The binder covers a surface of a gammaproteobacterial lytic transglycosylase catalytic protein where exposed tryptophans, leucines and prolines lie beside several arginines and a lysine. Its three helices cross helices, strands and loops of the target. All structures and outcomes here are computed, so experiments could show different binding effects.

Target sequence: MAVFKSIGCNRFGVVIATLLCHGIPTSWAKDSIPANYRHIAAEHRLPADVLYSVAITESGQKLRSGKLRPWPWTLNVAGKALRYPTRLAAWRGLTEYLQQGVDLIDIGIMQVNWRYHREQLGSPWQALEPFHNTRTGARILKREHQKTGTWKTAIGHYHSPGSKPKQQERAQHYTQRVVKRMAQLRSE

Starting binder: MLDTLEEVEAALAREIEAIRKRLPGIVKIPEDATPEEALALLLREYMEARSDDEEDAIYDAMVAP

Predicted starting complex, target first:
Amino acid sequence: MAVFKSIGCNRFGVVIATLLCHGIPTSWAKDSIPANYRHIAAEHRLPADVLYSVAITESGQKLRSGKLRPWPWTLNVAGKALRYPTRLAAWRGLTEYLQQGVDLIDIGIMQVNWRYHREQLGSPWQALEPFHNTRTGARILKREHQKTGTWKTAIGHYHSPGSKPKQQERAQHYTQRVVKRMAQLRSE
Amino acid sequence: MLDTLEEVEAALAREIEAIRKRLPGIVKIPEDATPEEALALLLREYMEARSDDEEDAIYDAMVAP
């Protein structure tokens, strides 16, 4: 058996193969995706890199270090992105819009829309809570995958769910942005 | 049902206490600080972070469950 040269190299060949199998470090997984996202992704049976890349695409803020992190104190009102320094400031801004009758507002890490998801979001304070907002967005993203069958289509539909040509163009452009983020996580 | 300011301030006071516990060597929030004073201090420390590790620690404390 040709394999017995590895076995017949029952000296270094076998030992080297054994060492190589046991030498693969597991630490590389922790550097790319924070534990909260890995937990929520496992809970909803999503790929963790999809979930975190959507979060970065929706609310990513470049920190002083140059690193992109999802910023939970983020609103979008009629296409205008609003970034707040604190949860309290974001809550005051959100509450003011809601009191004025404006409810087409994307909220938090996953930019979950208040008009369409208020029952899952709960109160305005709860909607801003980072863990709850992320779980809400994950649930929505999972539903899109169940409807469409592929993550590529599900990602695009998370942002632009319609079937009209311009809606499909926006969905595809969004998917390309998210896929680019996923590739960046792998190179980090 | 929308939140009241009083409910939000009470919830925030609990969150500031949790953050204080997570950042004892990086951010020192006075025990008698109001929620707004604590947030102003936390924001200043975040914006003035001296290293990537300090910046990450403050970020993680702000977004923890």

The starting binder is the first running best. Each design is made from the current running best and compared with it. Substituted residues always belong to the binder, and the residues they contact belong to the target.

The first design has methionine in place of Leu2 and valine in place of Tyr59. The predicted effect is strongly negative, and both are dropped. Leu2 rests on Pro124, while Tyr59 lies against Arg69, Pro70 and Trp71 and hydrogen-bonds to the Pro70 backbone. Valine lacks that reach and hydroxyl, but the variant cannot be placed reliably and neither substitution is isolated.

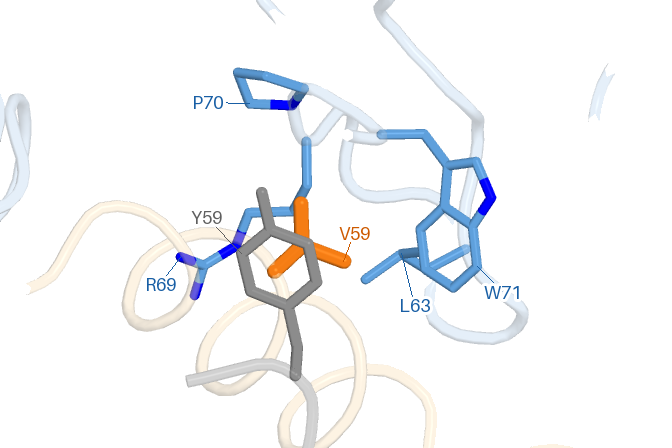
Valine in place of Tyr59, overlaid on the earlier pose near target Leu63, Arg69, Pro70 and Trp71, with the old side chain gray, the new one orange and target residues blue. These views use one predicted model apiece and draw its polar contacts as dashes; only those that persist from model to model count as bonds in the text.

Leucine in place of Glu55 is predicted to strengthen binding, and becomes part of the running best. Glutamate touches Leu63 and hydrogen-bonds to Ser65 and the backbone of Arg64 and Ser65. Leucine keeps only the Leu63 contact, suggesting that a nonpolar neighbour for Leu63 is worth more than those bonds.

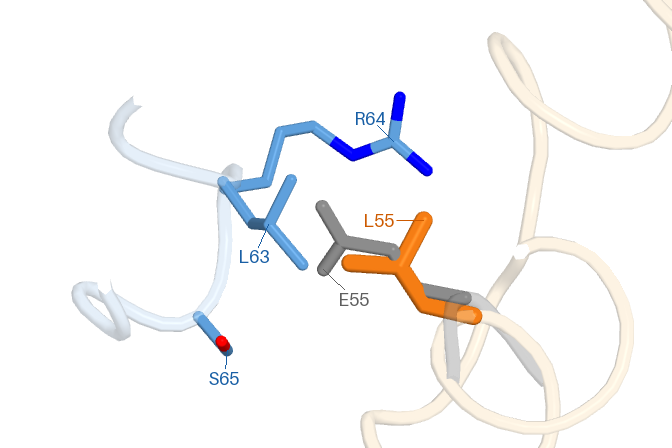
Leucine in place of Glu55, beside target Leu63, Arg64 and Ser65.

With methionine in place of Leu43, predicted binding is much stronger, and this design takes over. The side chain leaves Pro85 for Trp71 and Trp73, where a flexible, sulfur-bearing chain plausibly fits the aromatic rings well. The binder also shifts: its Met47 gains Leu63, Trp71 and a backbone hydrogen bond with Arg64, while its Tyr59 releases Arg69 and the Pro70 backbone.

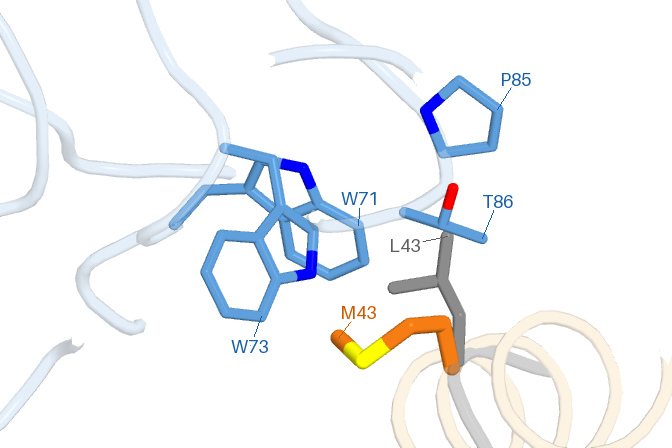
Methionine in place of Leu43 near target Trp71, Trp73, Pro85 and Thr86, with the old binder overlaid on the new pose.

Phenylalanine in place of Leu2, together with isoleucine in place of Glu54, is predicted to destabilize the complex greatly. Neither is kept. The ring adds Trp114 to leucine's contacts with Leu98 and Pro124, and position 54 has no lasting contact either way. These contacts do not explain the loss.

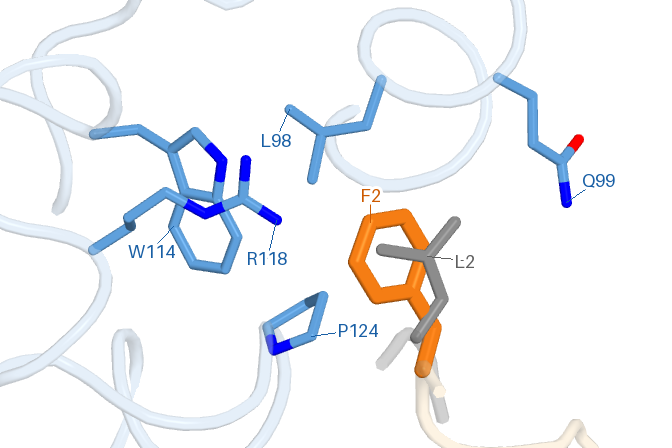
Phenylalanine in place of Leu2, near target Leu98, Trp114 and Pro124.

The next design pairs alanine in place of Leu39 with isoleucine in place of Glu54. The predicted effect is positive, and both are carried forward. Alanine only grazes Thr86, which leucine lay against. The binder's Glu36 trades its salt bridge with Arg92 for packing and a hydrogen bond with Thr86. The smaller side chain may make room for this, though Ile54, still without steady contact, could also contribute.

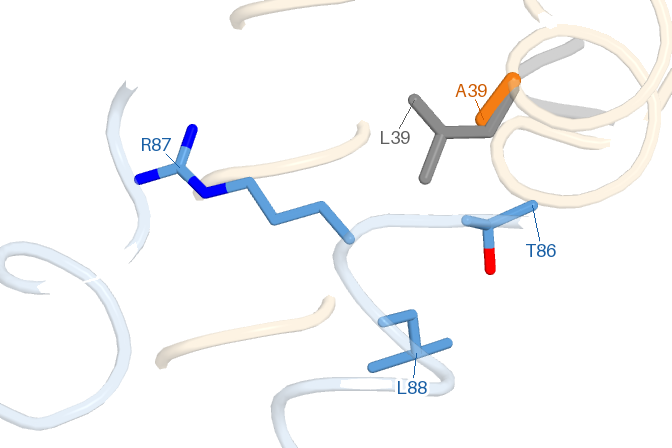
Alanine in place of Leu39, near target Thr86, Arg87 and Leu88.

Predicted binding is weaker with glutamate in place of Asp3 and phenylalanine in place of Met43, so the running best stands. Glutamate preserves the hydrogen bonds to Trp91, Ser123 and the Trp125 backbone, but some packing moves from Trp91 to Ser123. Phenylalanine keeps Trp71 and exchanges Trp73 for Pro85, which looks like the costlier change.

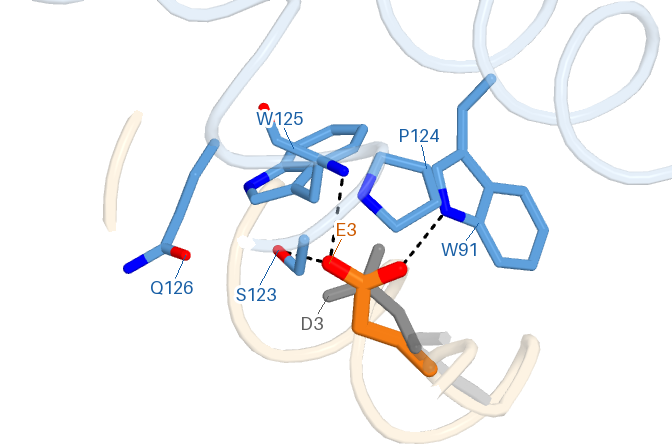
Glutamate in place of Asp3, near target Trp91, Ser123 and Trp125.

Glutamate in place of both Asp3 and Arg14 leaves predicted binding essentially unchanged, and the pair is not adopted. Glu3 again retains aspartate's hydrogen bonds, and position 14 has no steady partner before or after. Position 3 appears to accept either acid.

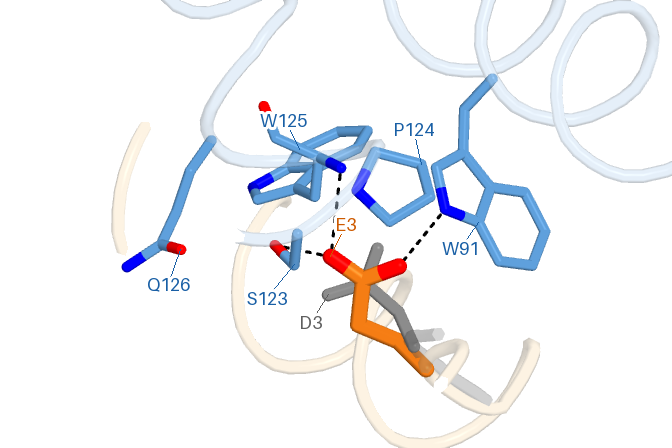
Glutamate in place of Asp3, with target Trp91, Ser123, Pro124 and Trp125.

Threonine in place of Ser51 is predicted to weaken binding sharply and is discarded. This loop serine only brushes Lys67, threonine has no steady contact, and the binder's Glu15 loses its hydrogen bond to Trp125. Such small contact changes hardly explain the result; the branched side chain may strain the loop.

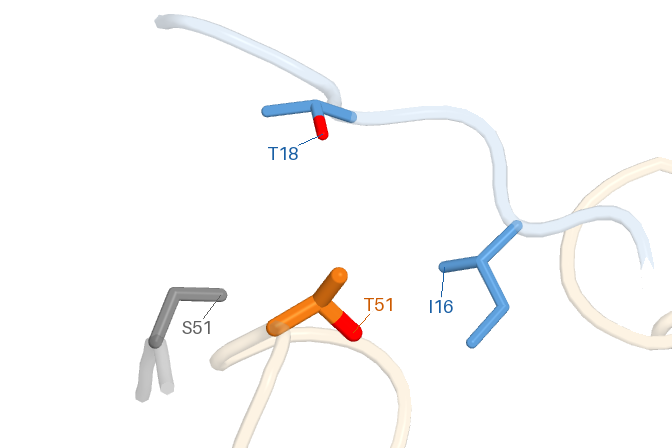
Threonine in place of Ser51 near target Ile16 and Thr18, with the old binder overlaid on the new pose.

For glutamate in place of Asp3 with glutamine in place of Leu55, the predicted effect is negative, and neither is retained. Glu3 behaves as before. Gln55 keeps Leu63 and hydrogen-bonds to Ser65, but loses leucine's packing against Arg69. Since Glu3 seems tolerated, glutamine is the likelier cause: as with the original Glu55, a bond to Ser65 apparently does not replace nonpolar packing.

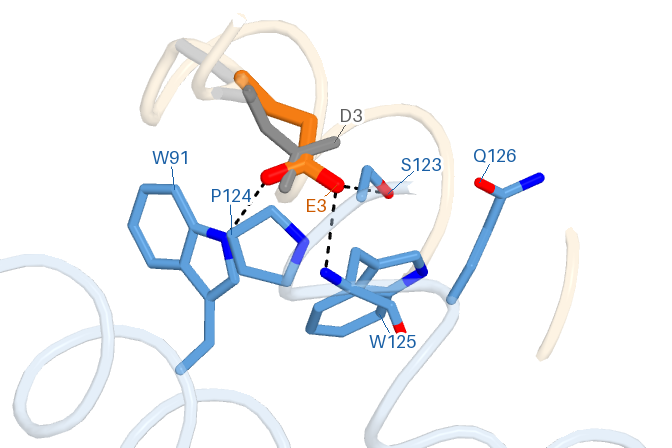
Glutamate in place of Asp3, beside target Trp91, Ser123 and Trp125.

Lysine in place of Asp56 is predicted to destabilize the complex severely, so aspartate stays. The salt bridge to Arg69 disappears and lysine finds no steady partner. The binder moves, separating its Ala11 from Trp125, its Leu12 from Leu88 and its Met43 from Trp71. A positive charge is probably repelled by this basic patch.

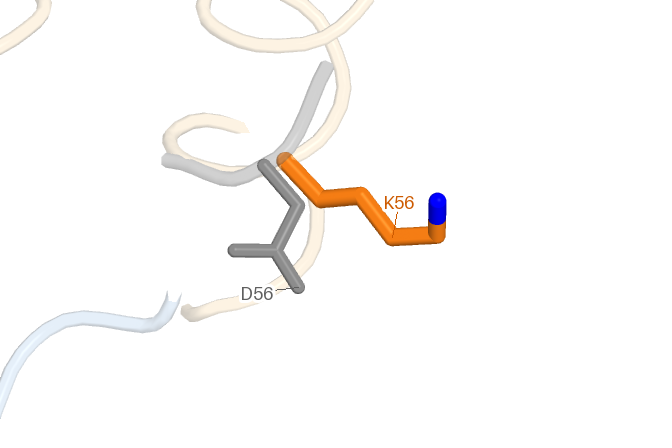
Lysine in place of Asp56, with the old binder overlaid on the new pose and no target residue close enough to draw.

Combining phenylalanine in place of Leu2 with threonine in place of Ser51 makes predicted binding much weaker, and both are set aside. Phe2 keeps Pro124 but loses Leu98, Thr51 grazes the target's Phe12 rather than Lys67, and the binder's Leu55 leaves Leu63 and Arg69. Threonine alone brings a large loss, so phenylalanine's share is unclear.

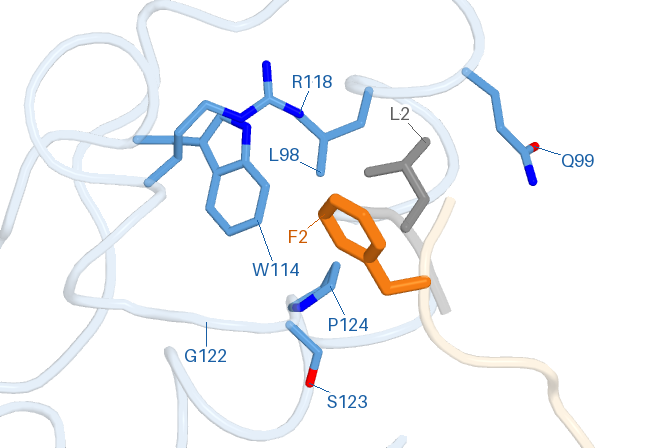
Phenylalanine in place of Leu2, near target Leu98, Trp114 and Pro124.

Lysine in place of Arg50 has a neutral predicted effect and is not taken up. Both side chains are positive and only skim Ser65 and Lys67, so little changes at the interface.

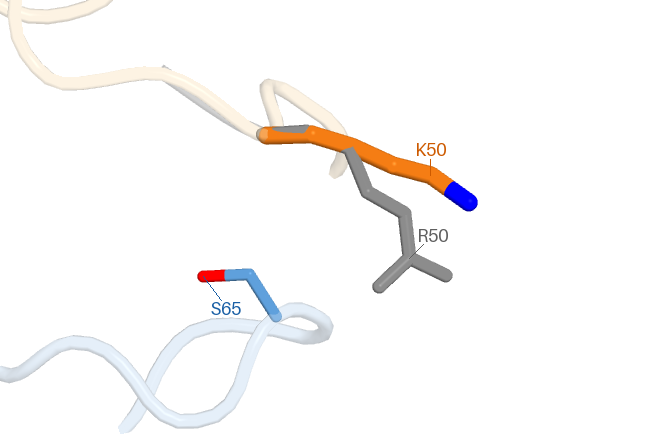
Lysine in place of Arg50, beside target Ser65.

With tyrosine in place of Ala40 and glutamine in place of Asp52, the predicted effect is strongly negative, and the running best remains. Ala40 lightly touches Thr86, and Asp52 forms salt bridges with Lys67 and Arg69. Tyrosine may crowd the interface, and glutamine removes the charge, but no reliable binding position emerges to tell these explanations apart.

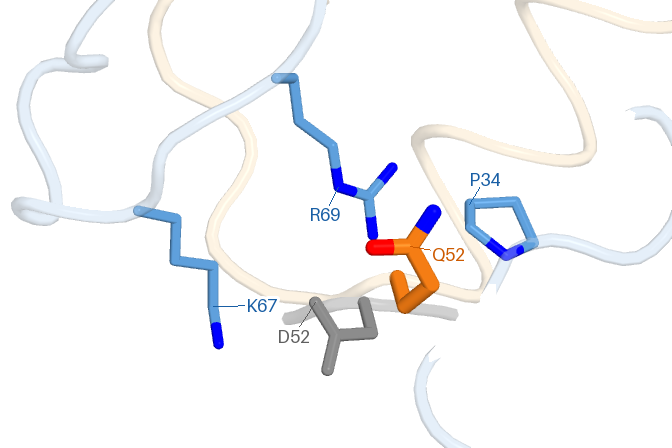
Glutamine in place of Asp52, overlaid on the earlier pose near target Pro34, Lys67 and Arg69.

On its own, phenylalanine in place of Met43 is predicted to weaken binding greatly and is rejected. It again keeps Trp71 and swaps Trp73 for Pro85, while the binder's Met47 loses Trp71. The rigid ring seems unable to settle where methionine does.

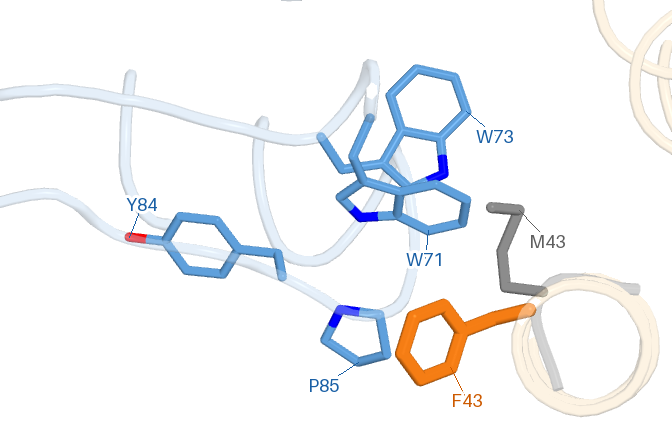
Phenylalanine in place of Met43, near target Trp71, Trp73, Tyr84 and Pro85.

Predicted binding is much weaker with leucine in place of Met43, so methionine stays. Leucine also touches Trp71 and Pro85 but misses Trp73, and the binder's Glu36 returns from Thr86 to Arg92. All these side chains are hydrophobic, so methionine's unbranched shape and reach to Trp73 probably set it apart.

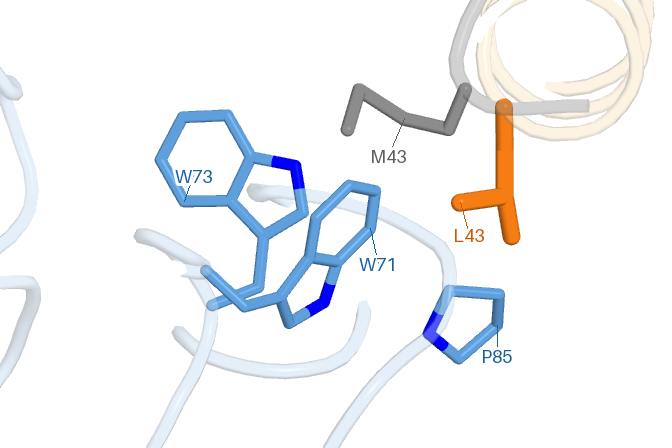
Leucine in place of Met43, near target Trp71, Trp73 and Pro85.

Glutamine in place of Ala11 makes no clear difference to predicted binding and is not carried forward. It keeps alanine's contact with Trp125 and adds a hydrogen bond to it, which may merely replace one made with water.

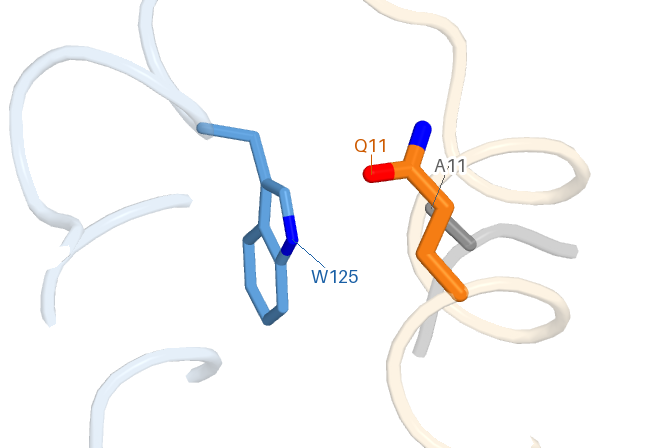
Glutamine in place of Ala11, beside target Trp125.

Predicted binding holds about level with glutamine in place of Glu48, and glutamate is retained. Glutamine still lies against Arg64 but cannot form the salt bridge, suggesting that this charge pair contributes little.

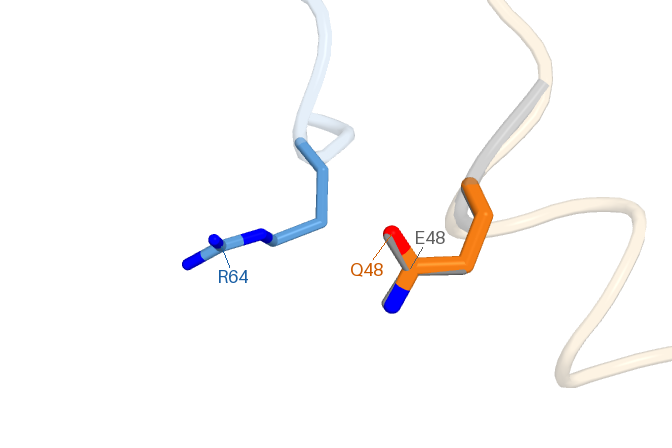
Glutamine in place of Glu48, beside target Arg64.

The best design overall has alanine in place of Leu39, methionine in place of Leu43, isoleucine in place of Glu54 and leucine in place of Glu55. Its interface is modelled with confidence, and its predicted binding is much stronger than the starting binder's.

Best design: MLDTLEEVEAALAREIEAIRKRLPGIVKIPEDATPEEAAALLMREYMEARSDDILDAIYDAMVAP

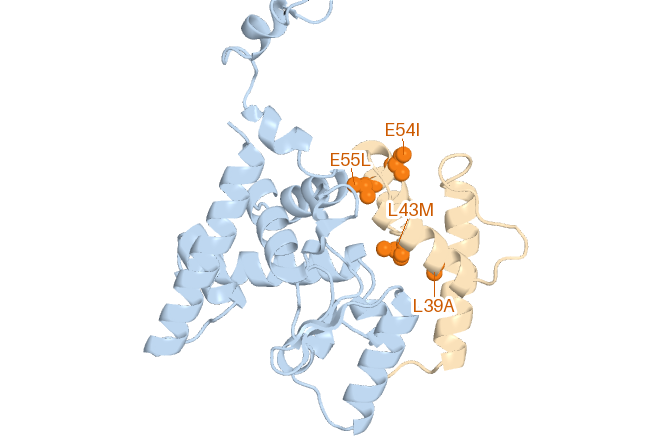
The whole final complex, with the target pale blue, the binder pale orange and side chains that differ from the start as orange spheres.

Against this target, the predictions favor a flexible methionine at binder position 43 reaching the target's Trp71 and Trp73, a nonpolar leucine at 55 against Leu63 and Arg69, and an acid at 56 facing Arg69. The binder's Tyr46, Met47 and Asp52 complete that patch in the model, though none is varied alone. At the other end, an acid at position 3 hydrogen-bonds around Trp91, Ser123 and Trp125, while nonpolar residues of the first helix cover Leu88, Trp91 and Trp125. Alanine at 39 and isoleucine at 54 are favored as a pair, and positions 11, 48 and 50 tolerate the substitutions tried.

The predictions disfavor leucine or phenylalanine at 43, lysine at 56, threonine at 51 and probably polar side chains at 55. Replacing Leu2, Ala40, Asp52 or Tyr59 also warrants caution, although those substitutions appear only in pairs.